The starting design was an 84-residue minibinder modelled against an ACT domain-containing protein from Clostridia.

Target: MFSAVKTRMKDELLIVYKSILPDYFESVLKAKSLVEDSKMSVSEACKEVDISRSTFYKYKDKIFRATEQYGKKSIITVKTADKKGVLGAILDTVYDFGANVIAINQAMSVRGVGFITLTVDVTDVAIDVSDLVQAIRNTENVKNASIMAIE

Starting binder: MRLSGRAYVVLYARLGGRRRIAVAYFDEETRSITWELVSREEARRRLGEAEGYRPRPDLNPDEAFEYARRFFEAVLRERRRSRR

Predicted structure:
């Protein structure tokens, strides 16, 4: 059986109550908002919330506020075959739906399986964002895709 | 500005039919590459800090990832020789 069902994604997303997290994660979230919404520099934002720039950069792309409805940004996680052209096809789909890519994370080393995480701005997506995810799932060499709305 | 003291590379890549500018860096914890799309001004600032680096123009996304992957593999190999 080639299930390799025990193969884990290297960068899984979990949903947890923030009350069980160390306080500095909330500070990272506040700093991200200050940089994005209030146009503060990273240095100023980190000072405002009393964290180091090192802590900010370590976690800024790894912790997010979840929402009950699709917000302006979403995290899309994609499991793929390790084939040339798959990243380009996924990105073409994202842009065709009117979303904009903010960040891409992609594993360096895989054994026939690729893991891609996209941070996307879906503010201007006119249709249900779930249709975007389904379109990604239907792309050749995509094994699975999921989405979580964030602020 | 320094990104947590990590090595980085500035790339031009064609995403969604347009040339875009990305700063790529390696995440040692997950062994993955993160690309952040940046403004032209931010890219110019970073290039001034990355002495001797010249970005490659108009890579498609898969080429950009491969370029960044090879760059970071070389950096990691050099760091092992220098530190160990």
């Amino acid at each position: 059986m080639f299930s390799a069902v025990k193969t884990r994604m290297k960068d899984e997303l979990l949903i947890v109550y923030k009350s069980i997290l160390p306080d500095y994660f909330e500070s990272v979230l506040k700093a991200k908002s200050l940089v994005e919404d209030s146009k503060m520099s990273v240095s100023e934002a980190c000072k405002e919330v009393d964290i180091s720039r090192s802590t900010f950069y370590k976690y800024k792309d790894k912790i997010f506020r979840a929402t009950e409805q699709y917000g302006k940004k979403s995290i899309i996680t994609v499991k793929t075959a390790d084939k040339k052209g798959v990243l380009g096809a996924i990105l073409d789909t994202v842009y065709d739906f009117g979303a904009n890519v903010i960040a891409i994370n992609q594993a360096m080393s895989v054994r026939g399986v690729g893991f891609i995480t996209l941070t996307v701005d879906v503010t201007d997506v006119a249709i249900d964002v779930s249709d975007l995810v389904q379109a990604i799932r239907n792309t050749e060499n995509v094994k699975n895709a999921s989405i979580m709305a964030i602020e | 500005m320094r990104l947590s003291g990590r090595a980085y590379v500035v790339l031009y890549a064609r995403l969604g039919g347009r040339r875009r500018i990305a700063v790529a860096y390696f995440d040692e914890e997950t062994r993955s590459i993160t690309w952040e799309l940046v403004s032209r001004e931010e890219a110019r600032r970073r290039l001034g800090e990355a002495e001797g680096y010249r970005p490659r123009p108009d890579l498609n996304p898969d080429e950009a990832f491969e370029y960044a992957r090879r760059f970071f593999e070389a950096v990691l190999r050099e760091r092992r020789r220098s530190r160990r």

The binder's third strand lay alongside a target strand, with backbone hydrogen bonds running from binder R31, I33, W35 and L37 to target M108, Q106, I104 and I102, respectively. Its second helix met the target around G85, L87, G88 and L91, while binder L15 and R20 rested against target Y95. All structures and outcomes here were computed, not measured, with each swap's effect inferred from the predicted interface.

Following G16→D, the target was predicted to be bound less well than by the baseline, initially the starting design. The binder's loop glycine had only grazed target D92 and Y95. Aspartate leaned on Y95 but brought its negative charge near target D96, a likely source of repulsion. Binder R20 also lost contact with Y95.

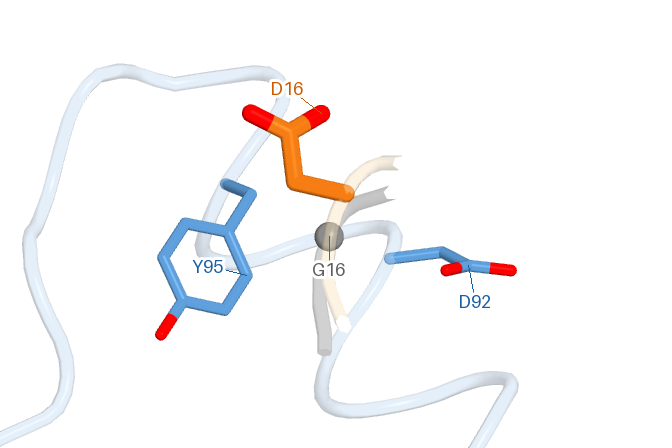
G16→D near target D92 and Y95, with the old side chain gray, the new one orange and target residues blue. Only one of the repeated predictions is pictured each time, with dashes for its possible hydrogen bonds; some don't hold up in repeat predictions, and the text doesn't count them.

The computed read on F65→Y was no real difference in affinity. On the binder's second helix, tyrosine kept phenylalanine's contact with target Q106 and added a hydrogen bond to the backbone of target A107. That bond may only have repaid the cost of taking a hydroxyl out of water.

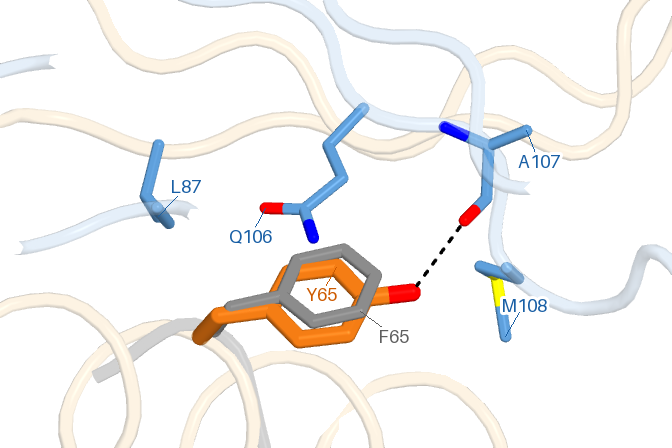
F65→Y with target L87, Q106, A107 and M108.

L37→R was a probable impairment to predicted binding. Arginine preserved the strand's backbone bond to target I102 but gave up leucine's contact with target V101, a hydrophobic neighbor poorly suited to a charged group. The binder also moved, and its R20 left target Y95.

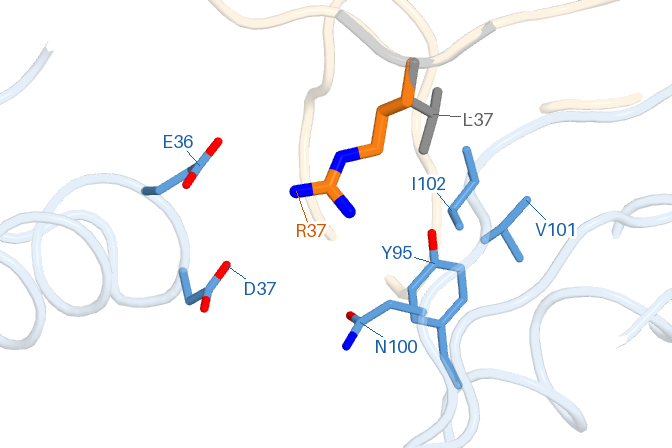
L37→R near target Y95, V101 and I102, with the old binder laid onto the new pose.

When the binder was altered by F26→I, its modelled grip loosened. Both residues touched target M108 from the second strand, though binder R20 lost target Y95. The aromatic ring may have fitted methionine better, but the contacts did not settle the cause.

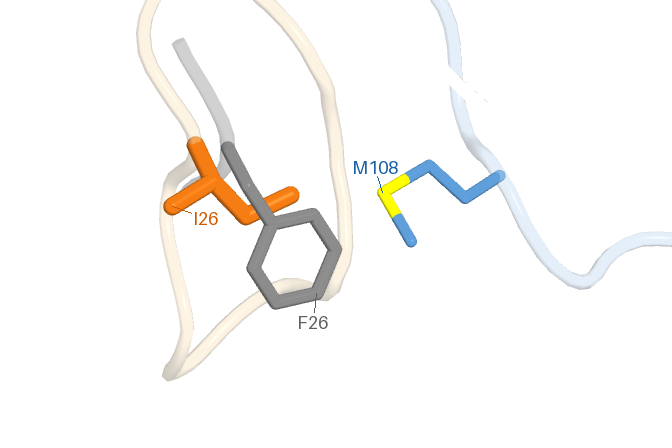
F26→I beside target M108.

With M1→E engineered in, the binder was expected to be a looser partner. Neither residue at its N-terminus made lasting contact with the target, so the contacts offered no explanation.

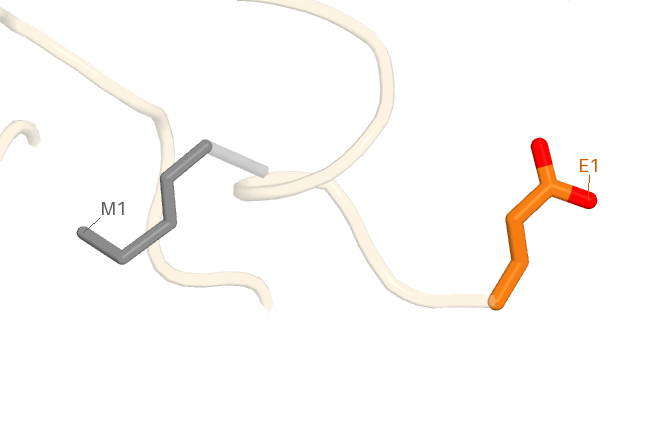
M1→E, with the old binder laid onto the new pose and no target residue close enough to draw.

After D62→H, predicted binding was far weaker than the baseline's. From the binder's second helix, aspartate had nestled against target G85 and hydrogen-bonded to the backbone of G85 and G88. Histidine merely brushed target K84 and G85, the binder shifted, and its P61 came away from target L87 and G88. A small carboxylate suits exposed backbone NH groups near the start of a helix, and the bulkier ring apparently could not substitute.

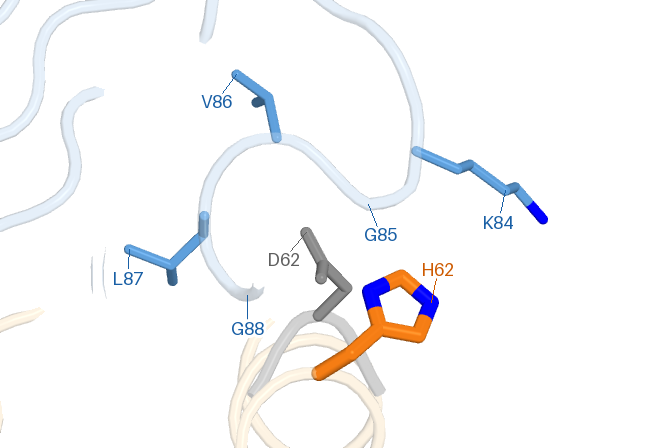
D62→H against the target stretch from K84 to G88.

For L37→E, the forecast was a loss in affinity. The backbone bond to target I102 survived, but the side-chain contact with V101 did not. Opposite charges had now fared alike here, which pointed to the missing hydrophobic contact as the problem.

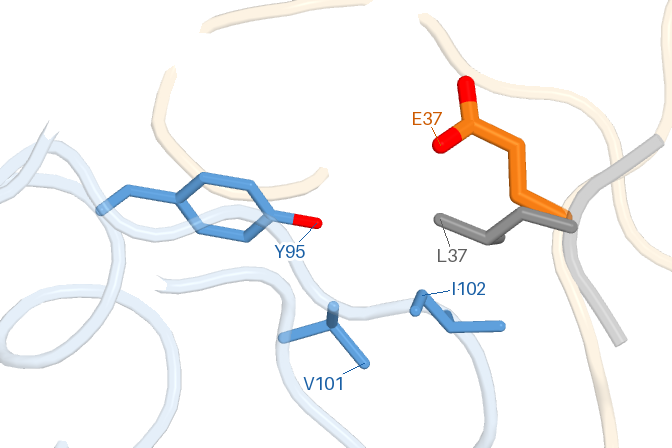
L37→E near target Y95, V101 and I102.

D62→M came out as a severe impairment in the predictions. The binder could no longer be placed reliably, so its new contacts were unknown. Methionine cannot reproduce aspartate's hydrogen bonds to the target backbone, further suggesting that they anchored the complex.

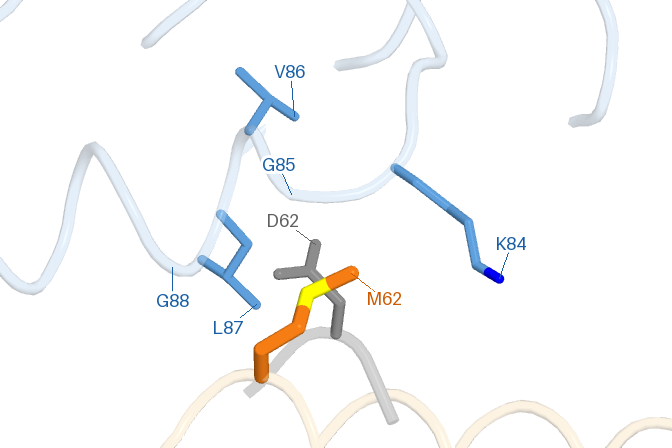
D62→M with target residues K84 to G88.

The swap W35→L tightened the binder's predicted grip. Tryptophan had reached from the third strand to target L87 and I104. Leucine kept only the backbone bond to I104, but binder F65 now settled against both residues. The smaller side chain seemed to make room for a neighbor that fitted this hydrophobic patch better. This variant became the baseline.

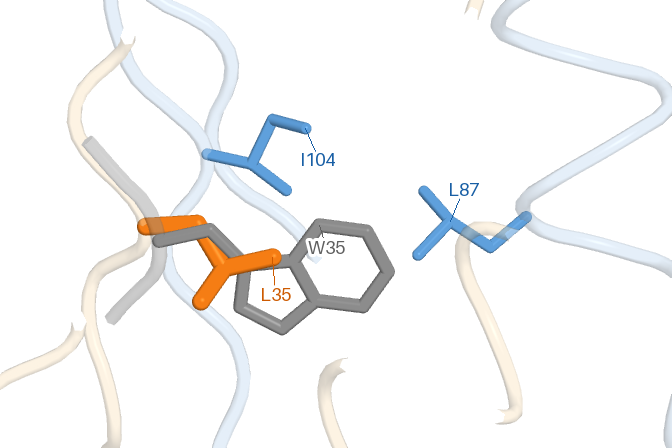
W35→L beside target L87 and I104.

Given L76→I, the binder was expected to be an essentially unchanged partner. Neither side chain on the second helix engaged the target consistently. Binder R20 gained a hydrogen bond to target Y95, with no evident benefit, and the swap was not kept.

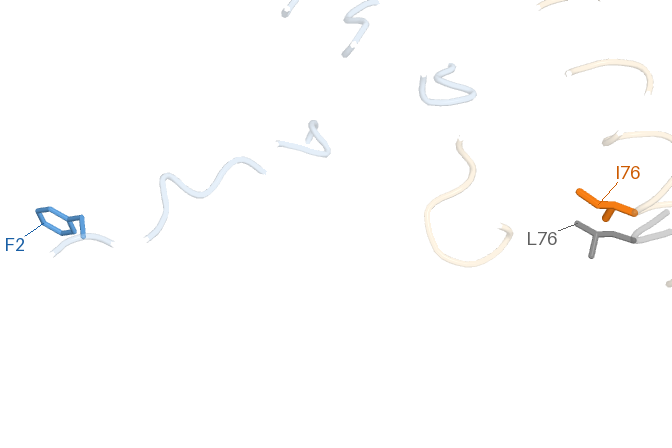
L76→I with target F2.

Following I33→N, the target was bound less well in the prediction. Asparagine retained the strand pairing with target Q106 but lost isoleucine's backbone bond to N105 and its contact with M108. Binder F26 also left M108, although binder S32 picked up target A107. A polar amide was probably a poor companion for methionine, and asparagine is also less at home in a strand.

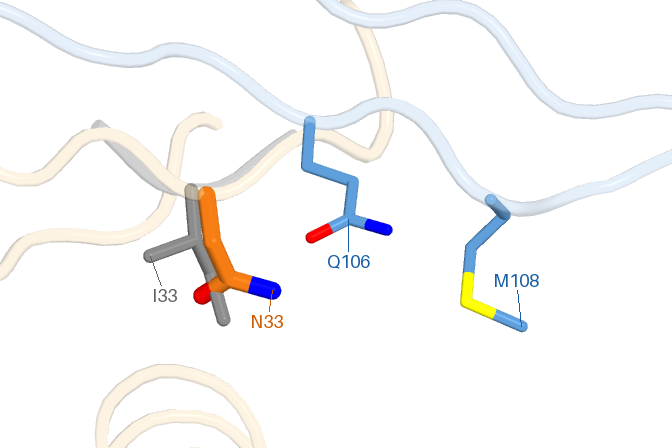
I33→N beside target Q106 and M108.

The read on L37→A was a probable drop in computed affinity. Alanine held the backbone bond to target I102 but seemed too short to reach V101, and binder L15 slipped off target Y95. Being uncharged was evidently not enough here.

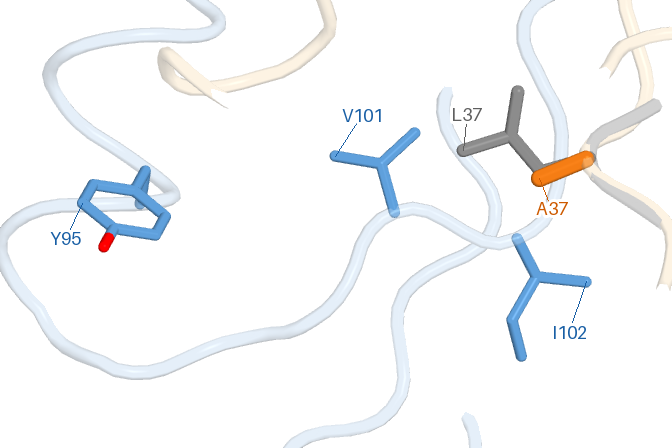
L37→A near target Y95, V101 and I102.

L76→W was a probable wash for predicted binding. Tryptophan, like leucine, found no persistent target contact. The binder repositioned, and its F26, I33 and R69 lost target M108, while its R20 hydrogen-bonded to target Y95 and its S32 met target A107. Either these changes offset each other, or the contacts around M108 were partly dispensable.

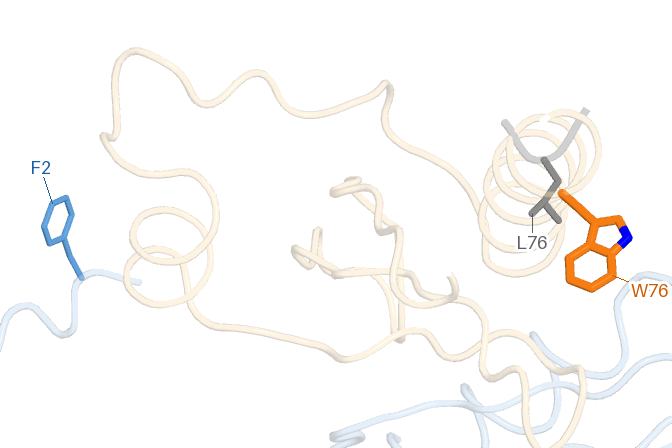
L76→W with target F2.

Altering the binder by L37→V strengthened its modelled hold. Valine kept both the backbone bond to target I102 and the contact with V101 that arginine, glutamate and alanine had lost. The contacts did not explain its advantage over leucine, though β-branched residues favor strands and might have steadied the pairing. The baseline now carried W35→L + L37→V.

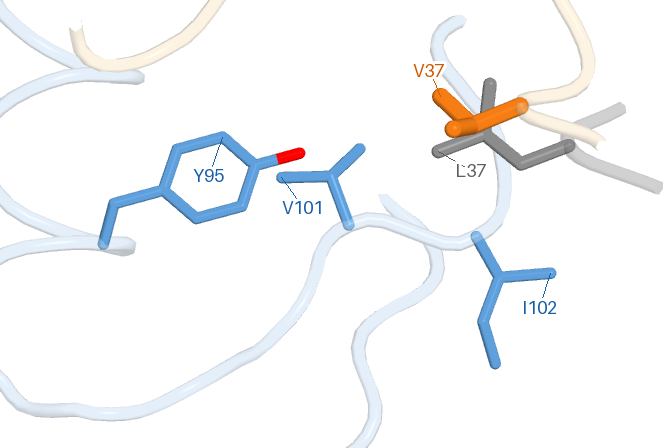
L37→V near target Y95, V101 and I102.

With F65→Q built in, the target was predicted to find a looser partner. Phenylalanine had been touching target L87, I104 and Q106, whereas glutamine reached only Q106. The binder shifted, its L35 moved onto I104, and its F26 and I33 lost target M108. Together with the earlier tolerance of tyrosine, this suggested a preference for an aromatic ring.

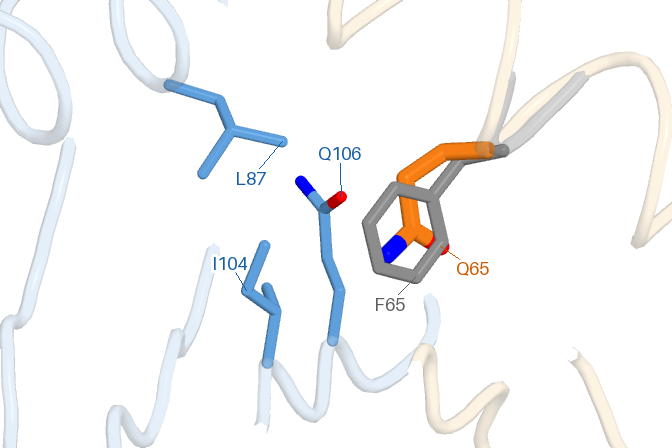
F65→Q with target L87, I104 and Q106.

After L15→M, the target was expected to be bound about as well as by the baseline. From the first strand, methionine made fuller contact with target L91, Y95 and I104, which leucine had only skimmed. Binder Y25 also hydrogen-bonded to target D61, and binder E29 formed a salt bridge with target K58. The extra contacts brought no clear gain, and leucine stayed.

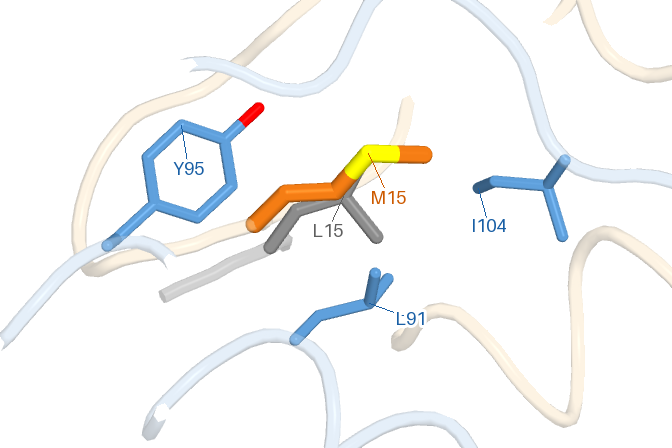
L15→M with target L91, Y95 and I104.

The prediction for R31→M was no real change in affinity. This third-strand position bonded to target M108 backbone to backbone, which methionine did just as arginine had. The baseline stood.

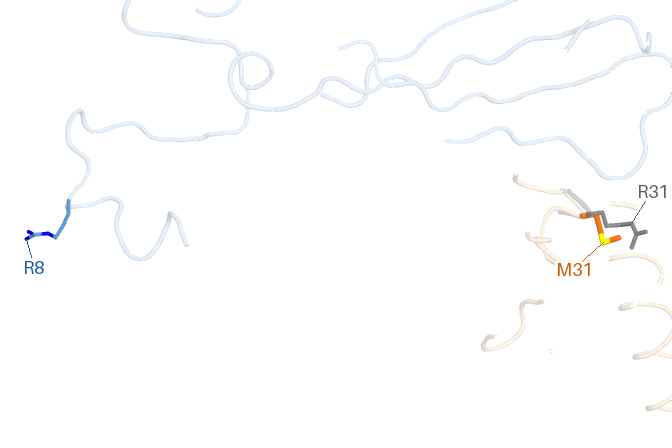
R31→M with target R8.

The best design overall was W35→L + L37→V, which had a confidently modelled interface and was predicted to bind better than the starting design.

Final binder: MRLSGRAYVVLYARLGGRRRIAVAYFDEETRSITLEVVSREEARRRLGEAEGYRPRPDLNPDEAFEYARRFFEAVLRERRRSRR

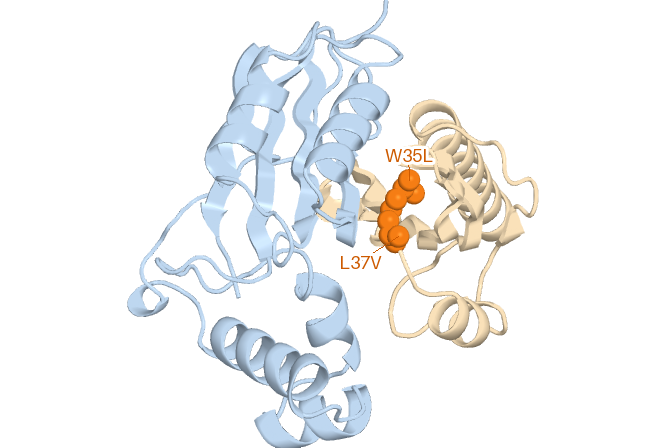
The final complex, with the target pale blue, the binder pale orange and the side chains that differ from the start as orange spheres.

Against this target, the predictions favored a binder strand at positions 31 to 37 paired with the target's I102 to M108 stretch, and an aspartate at binder position 62 hydrogen-bonding to the backbone near target G85. Replacing that aspartate was the costliest change. Along the strand, they favored hydrophobic side chains of moderate size: isoleucine at 33 against target M108, leucine rather than tryptophan at 35, and valine at 37 against target V101. They also preferred an aromatic ring at binder 65 over target L87, I104 and Q106, and phenylalanine over isoleucine at binder 26. Binder positions 15, 31 and 76 tolerated the swaps tried.

The predictions argued against charged or very small side chains at binder 37, polar amides at 33 and 65, an acid at 16 near target D96 and, for unclear reasons, glutamate at position 1. They did not reliably reward extra contacts, and both predicted gains came from making a hydrophobic side chain smaller while keeping the strand paired.